Nanobody design against a Synechococcus ABM domain-containing protein

The target is an ABM domain-containing protein from an unclassified Synechococcus: MQASSLNEQQILVIASMKIKFAEQERSDFYRVTNTLIQKTIMIENPIQYTCCENINDPTDFTWNETWPSKSALDKHFSSDHVQEWLRWVQPSLIEPIKAIFVETTKTTAL

The starting binder is a nanobody, numbered sequentially along its chain: QVQLQQSGGGLVQAGGSLRLSCAASGRLSSIATVGWFRQAPGKEREFVGGILWYGSRATYADSVRGRFTISRDDAKATVYLQMNSLKPEDTAVYYCATSSTLTLELKESEADIWGQGTQVTVSS

Folding the sequences together gives this model.
Amino acid sequence: MQASSLNEQQILVIASMKIKFAEQERSDFYRVTNTLIQKTIMIENPIQYTCCENINDPTDFTWNETWPSKSALDKHFSSDHVQEWLRWVQPSLIEPIKAIFVETTKTTAL
Amino acid sequence: QVQLQQSGGGLVQAGGSLRLSCAASGRLSSIATVGWFRQAPGKEREFVGGILWYGSRATYADSVRGRFTISRDDAKATVYLQMNSLKPEDTAVYYCATSSTLTLELKESEADIWGQGTQVTVSS
């Protein structure tokens, strides 16, 4: 969905996850998670879909996502590729993933 | 901060149905999961089922599988627990709870905000 639409409620997602790694598990995390990201971008076309590592804490990752509508986000969370990845990453989580969802009222394209 | 207002409940004959409501207000951005719990007299509070705030996925405890359904009305920010084929052992105070965790099988310790509770009594 184009961010310049006047009638869309875009949904911003900020999710916090903390991962405990062995050395080999970190490279697997990068590879498997990048596969999820590429598949999500290709199939679902989110406005933004990134996973960022905290330079001050290498166990700390933040997801930054922007979806064109609640319906798009609902489909994403219901999808097999997301649920499969969540199941896969779950044993490596130090704590449950926390998420904040922000429903916007206006979005302006630059 | 989130506030949860429960409604529904009451007395029903075995085999009957009830629908419980859990209306959320306030700071809804912190809700990732809504769970239903129940506490029968003399028992510990137990998980009944949970639903993601976004998406359609729900899960249920084995004891209610096939009889209870959780649904959502997004416009009213309300989650429902539809209870069918009720049994006397379903008698309990029912609670809804929200969590900022993406966990369908919500643990009591992961719940952030609790509703006030609604009595359900199933007569034999």

All structures here are computed, so every effect on binding is a prediction rather than a measurement.

Round 1 tries R57N in the binder's CDR2, and binding of the target is predicted to improve. Arg57 forms a salt bridge with target Asp80 and packs against Gln83, whereas the shorter, neutral Asn57 only grazes target Phe77, Ser78 and Gln83. These contacts do not explain the gain. The swap is carried forward.

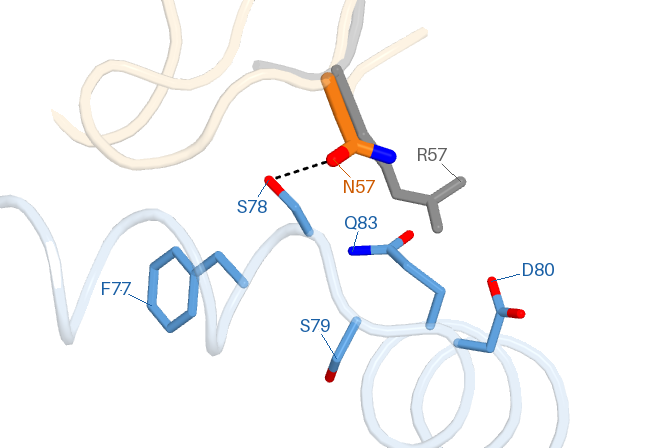
R57N beside target Phe77, Ser78, Asp80 and Gln83, with the old side chain gray, the new one orange and the target's residues blue. The close-ups each come from a single predicted structure, whose polar contacts are dashed; a bond that most other predictions lack is treated as absent in the text.

If the binder takes on Y54F in CDR2 and L102F in CDR3, as in round 2, its engagement with the target is expected to be severely impaired. Tyr54 normally lies against target Ile11, Lys70, Leu73, Phe77 and Phe101. Leu102 packs against target Ile97 and Ala99 and makes a backbone hydrogen bond to Ile97. The variant has no reliable modelled pose, so either the missing hydroxyl at 54 or the extra bulk at 102 could be responsible. Both swaps are dropped.

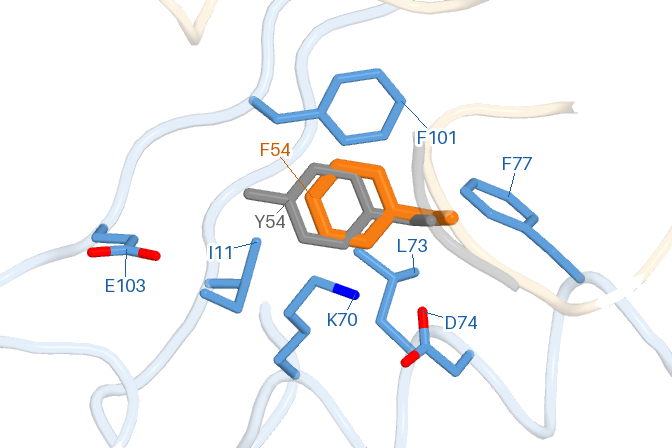
Y54F among target Ile11, Lys70, Leu73, Phe77, Phe101 and Glu103.

Round 3 combines W53D, S56L and N57T in CDR2, which are predicted to leave a far poorer binder than the best design so far. Trp53 and Asn57 touch the target only lightly, but Ser56 hydrogen-bonds to target Ser78 through both backbone and side chain. Leucine cannot supply the side-chain bond, one possible cause, though the variant cannot be placed with confidence. None of the swaps is kept.

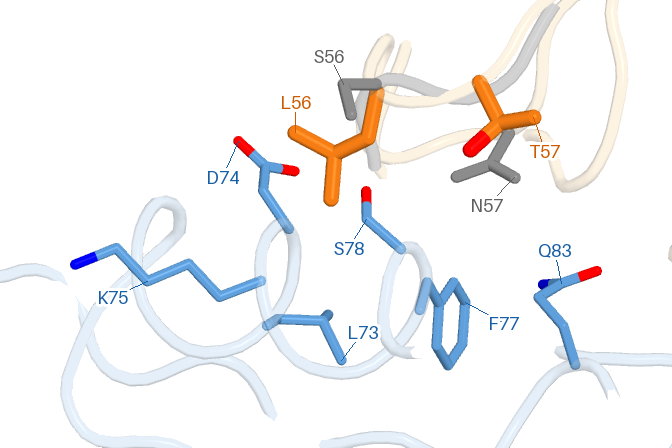
N57T and S56L laid onto the earlier pose, near target Asp74, Phe77, Ser78 and Gln83.

In round 4, after L52F in CDR2 and L104F in CDR3, predicted binding improves greatly. Leu52 only brushes target Phe77 and Gln83, and Leu104 has no steady contact. Phe52 now packs against target Leu86, and Phe104 against Gln83, Leu86 and Arg87, while binder Leu102 trades contact with Ala99 for Leu86. The broad rings probably cover a stretch of helix that the leucines hardly reach. Both swaps join the best design so far.

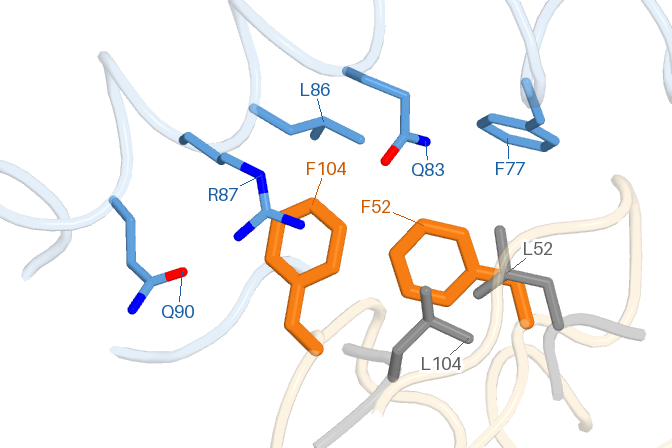
L104F and L52F with target Phe77, Gln83, Leu86, Arg87 and Gln90.

Round 5 gives the binder F52S, and its modelled engagement is badly impaired. Phe52 rests on target Leu86, while the small, polar Ser52 finds no steady partner. Binder Leu102 also loses Leu86, and framework Arg72 loses a salt bridge to target Asp74. A new hydrogen bond from binder Asn57 to the backbone of target Phe77 does not compensate. This single swap suggests that hydrophobic cover at 52 matters, and Phe52 stays.

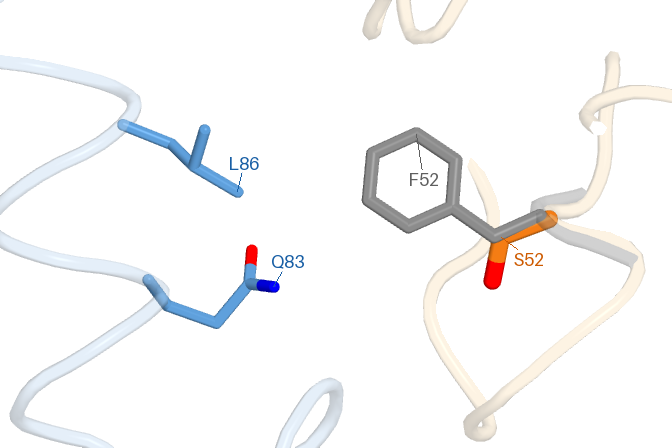
F52S next to target Gln83 and Leu86.

Against the best design so far, round 6's T33N in CDR1, with S56D and N57R in CDR2, is predicted to make a better binder. Position 33 has no steady target contact either way, and Asp56 keeps serine's hydrogen bonds to target Ser78. Asn57, by now hydrogen-bonded to and packed against target Gln83, gives way to an arginine that packs against Ser78 and Gln83, bonds to the Ser78 backbone and restores the Asp80 salt bridge.

Elsewhere, binder Ala32 picks up target Phe101, Phe52 picks up Phe77, and Leu102 moves from Leu86 back to Ala99. Arginine may suit this context better than that of round 1, but no single swap can be credited. All three are carried forward.

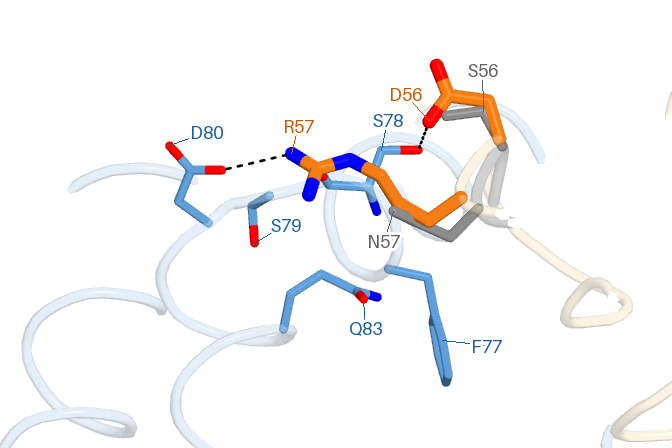
N57R and S56D beside target Phe77, Ser78, Asp80 and Gln83.

In round 7, binding after D56H in CDR2 and S100T in CDR3 is predicted to deteriorate sharply. Asp56 hydrogen-bonds to target Ser78, and Ser100 pairs backbone to backbone with Ala99 in a target strand. A bulky histidine or a branched threonine might disturb these close approaches, but there is no dependable pose to show it. Neither swap is kept.

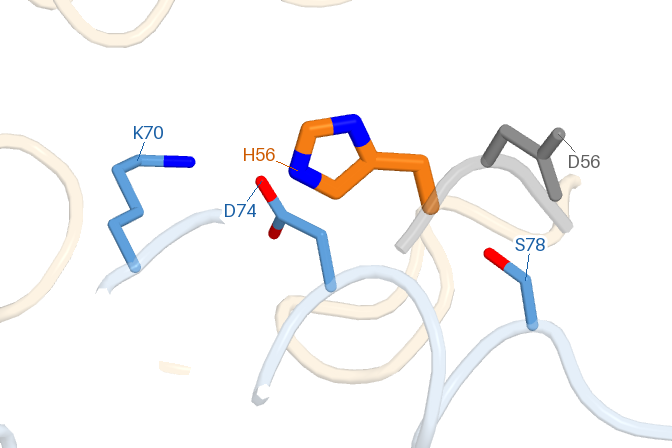
D56H laid onto the earlier pose, near target Lys70, Asp74 and Ser78.

If the binder takes on D56S and F104P in round 8, its engagement is expected to be impaired. Ser56 makes the same hydrogen bonds to target Ser78 as Asp56. Pro104, however, only skims target Leu86, Arg87 and Gln90, where Phe104 packs against Gln83, Leu86 and Arg87. The lost packing is the likelier cause, though the swaps are not separated. Both are dropped.

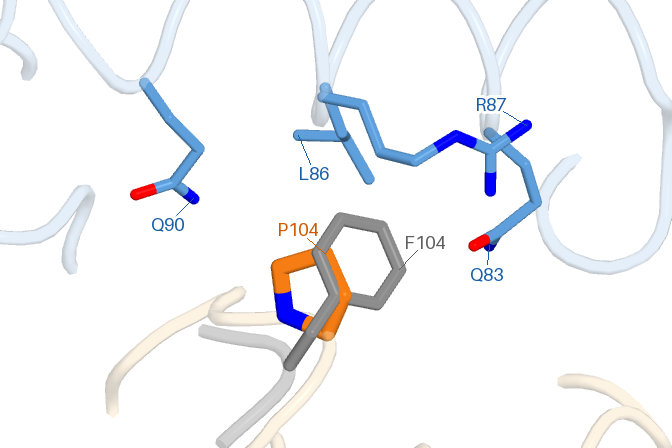
F104P facing target Gln83, Leu86, Arg87 and Gln90.

Round 9's S29E, in CDR1, is predicted to leave the binder about as good as the best design so far. Serine and glutamate make the same backbone hydrogen bond to target Phe101, and the new charge finds no partner, which may be why little changes. Ser29 is retained.

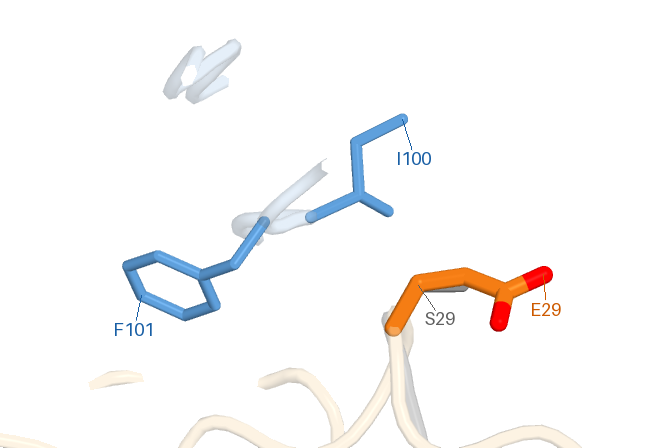
S29E alongside target Ile100 and Phe101.

Round 10 pairs F104L with E110D in CDR3, and computed binding deteriorates steeply. Leu104 has no steady contact in place of phenylalanine's packing against target Gln83, Leu86 and Arg87. Glu110 lies against target Pro96, which the shorter Asp110 hardly reaches, and binder Tyr54 also loses target Phe77. Both swaps shrink a packing side chain, so either may contribute. Neither is kept.

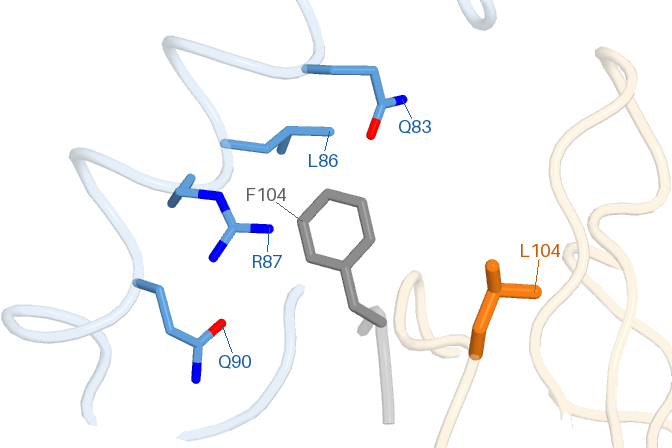
F104L with target Gln83, Leu86, Arg87 and Gln90.

With I31D in CDR1 and Y54M and R57A in CDR2, round 11's binder is expected to engage the target far less well. Ile31 only brushes target Phe101, but Tyr54 packs against Lys70, Leu73, Phe77 and Phe101, and Arg57 holds Ser78, Asp80 and Gln83. No trustworthy pose emerges. Losing an aromatic ring and a salt bridge together is a plausible cause, and the swaps are discarded.

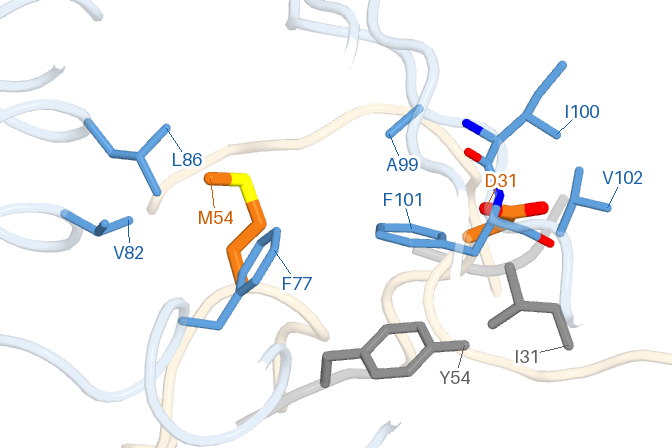
Y54M and I31D laid onto the earlier pose, with target Phe77, Leu86, Ala99 and Phe101.

Round 12 brings D56L, S100T and F104Y, predicted to give a much poorer binder than the best design so far. They alter the residues that meet target Ser78, Ala99 and the helix around Leu86, respectively, and the variant has no reliable pose. Leucine at 56 and threonine at 100 have each appeared in an earlier poor combination, so tyrosine at 104 cannot be judged on its own. All three are dropped.

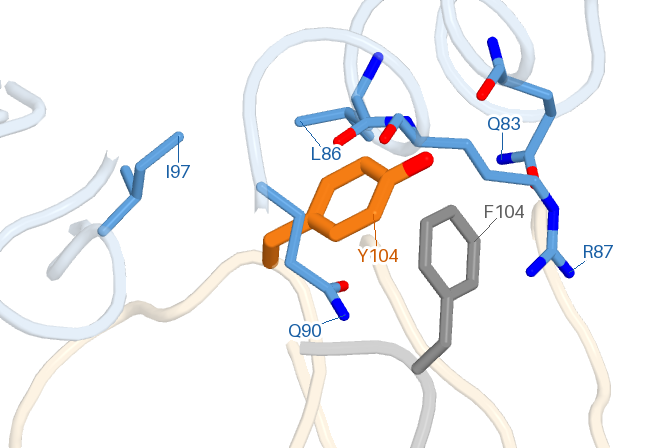
F104Y laid onto the earlier pose, near target Gln83, Leu86, Arg87, Gln90 and Ile97.

In round 13, binding after F104L alone is predicted to deteriorate greatly. The packing against target Gln83, Leu86 and Arg87 disappears, binder Phe52 loses target Phe77 and Leu86, and binder Ala32 loses Phe101. Phe104 therefore seems to steady the wider interface as well as making its own contacts, and its removal could account for round 10 without E110D. Phe104 stays.

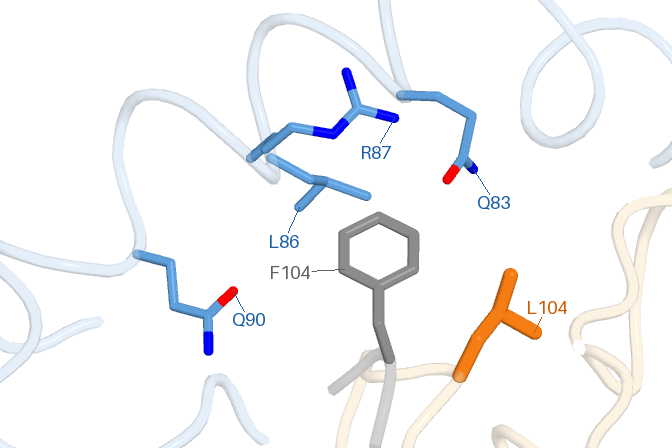
F104L opposite target Gln83, Leu86, Arg87 and Gln90.

If the binder takes on F52Y in CDR2 and T103R in CDR3 in round 14, its modelled engagement is heavily impaired. Phe52 sits against target Phe77 and Leu86, and Thr103 just reaches Gln90. A hydroxyl may be unwelcome in that hydrophobic patch, or arginine may be too long or repelled by target Arg87. Without a convincing pose, these remain guesses. Neither swap is kept.

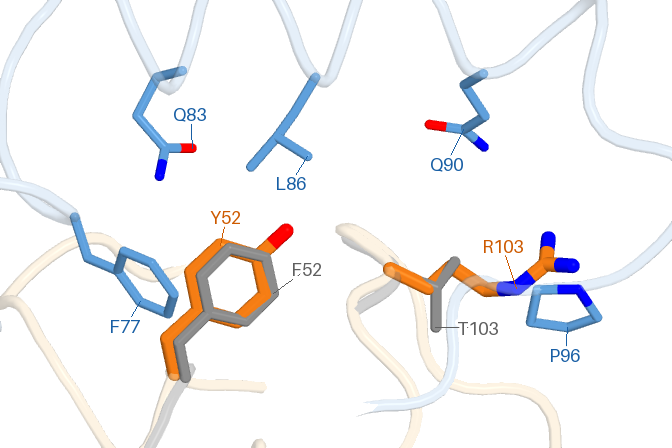
F52Y and T103R with target Phe77, Gln83, Leu86, Gln90 and Pro96.

Against the best design so far, round 15's S29M is predicted to leave a far poorer binder. Ser29 meets target Phe101 through its backbone, which methionine could also do, yet the variant cannot be placed reliably. The contacts do not explain this, and length alone is an unlikely reason because glutamate is tolerated. Ser29 stays.

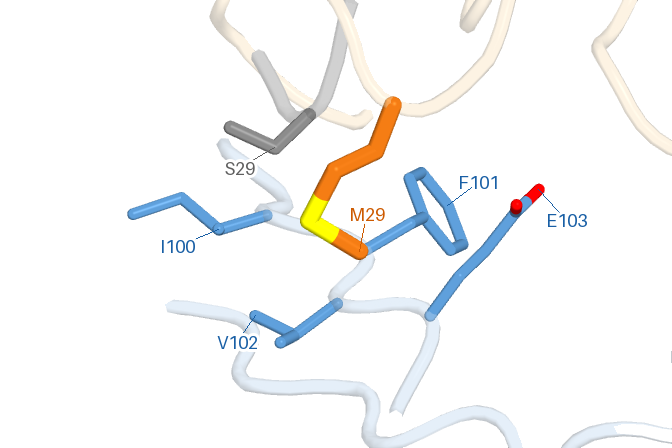
S29M laid onto the earlier pose, beside target Ile100, Phe101, Val102 and Glu103.

In round 16, after S30Y and A32G in CDR1 and G55P in CDR2, predicted binding falls sharply. Ser30 grazes target Ala99, Ala32 packs against Phe101, and the backbone of Gly55 hydrogen-bonds to target Asp74. Glycine removes the methyl group at 32, while proline restricts the loop and has no backbone NH to donate. Either could matter, as could tyrosine's bulk, but no dependable pose separates them. The swaps are dropped.

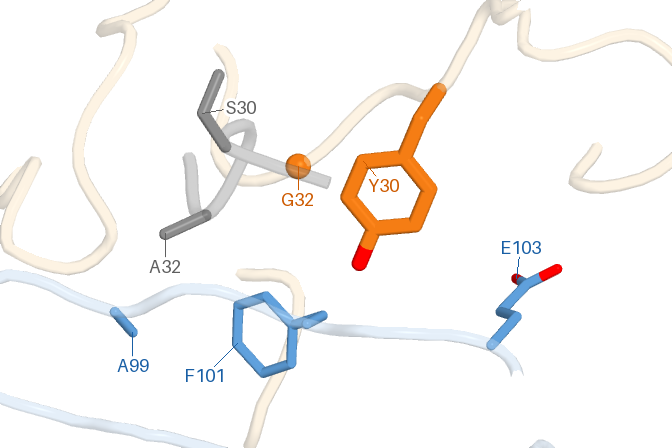
S30Y and A32G laid onto the earlier pose, near target Ala99, Phe101 and Glu103.

Round 17 places F52V, G55S and D56Y in CDR2, and engagement is expected to be severely impaired. The original residues meet target Phe77 and Leu86, Asp74, and Ser78, respectively, and the variant has no credible pose. Valine may be too short for the hydrophobic patch, and larger residues at 55 and 56 may crowd the helix. None is kept.

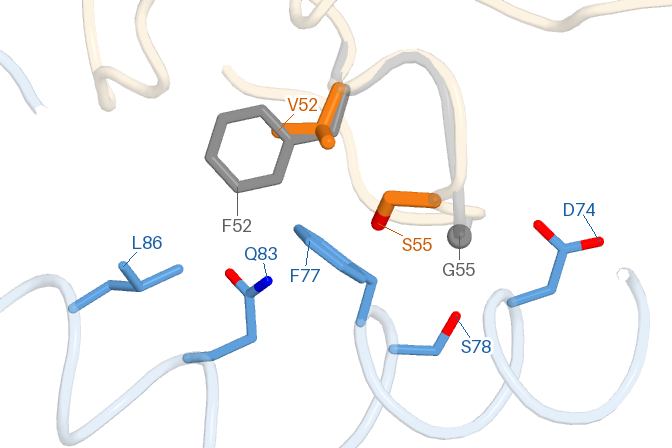
F52V and G55S laid onto the earlier pose, with target Asp74, Phe77, Ser78, Gln83 and Leu86.

The best design overall comes from round 6 and carries T33N, L52F, S56D and L104F, with position 57 back at arginine. It has a confidently modelled interface and is predicted to bind far better than the starting nanobody.

Final sequence: QVQLQQSGGGLVQAGGSLRLSCAASGRLSSIANVGWFRQAPGKEREFVGGIFWYGDRATYADSVRGRFTISRDDAKATVYLQMNSLKPEDTAVYYCATSSTLTFELKESEADIWGQGTQVTVSS

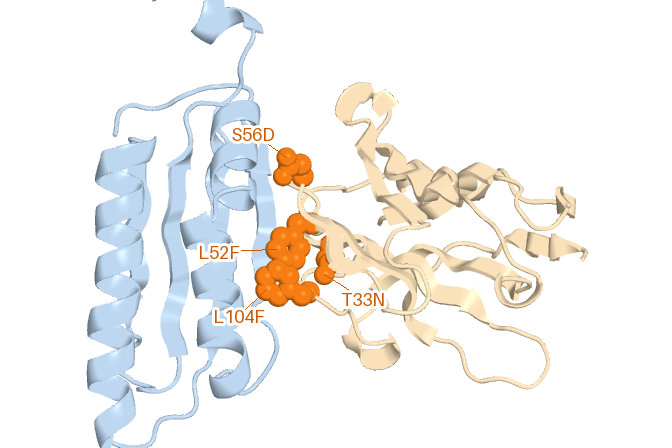
The final complex, with the target pale blue, the binder pale orange and the side chains that differ from the start as orange spheres.

The predictions favor aromatic cover of the target's helical surface. The clearest cases are binder Phe52 against target Phe77 and Leu86, and Phe104 against Gln83, Leu86 and Arg87, each supported by a single swap. Tyr54 against target Lys70, Leu73, Phe77 and Phe101 and Leu102 against Phe77, Ile97 and Ala99 extend that packing, though neither is changed alone.

Around this core, the models keep backbone hydrogen bonds from binder Ser29, Ser100 and Leu102 to target Phe101, Ala99 and Ile97, and from Gly55 to target Asp74. Binder Ala32 rests on target Phe101, Thr101 and Glu110 rest on Pro96, and the binder's own Asp74 pairs with target Lys70. Position 56 appears to suit a small hydrogen-bonding side chain for target Ser78, either aspartate or serine. At 57, arginine reaches target Asp80, but asparagine is preferred in the starting context, so that salt bridge seems optional.

The predictions argue against serine at 52, leucine at 104 and methionine at 29. Bulky residues at 56, threonine at 100 and replacements for Gly55 also fare poorly, but only in combinations, so those warnings are less certain.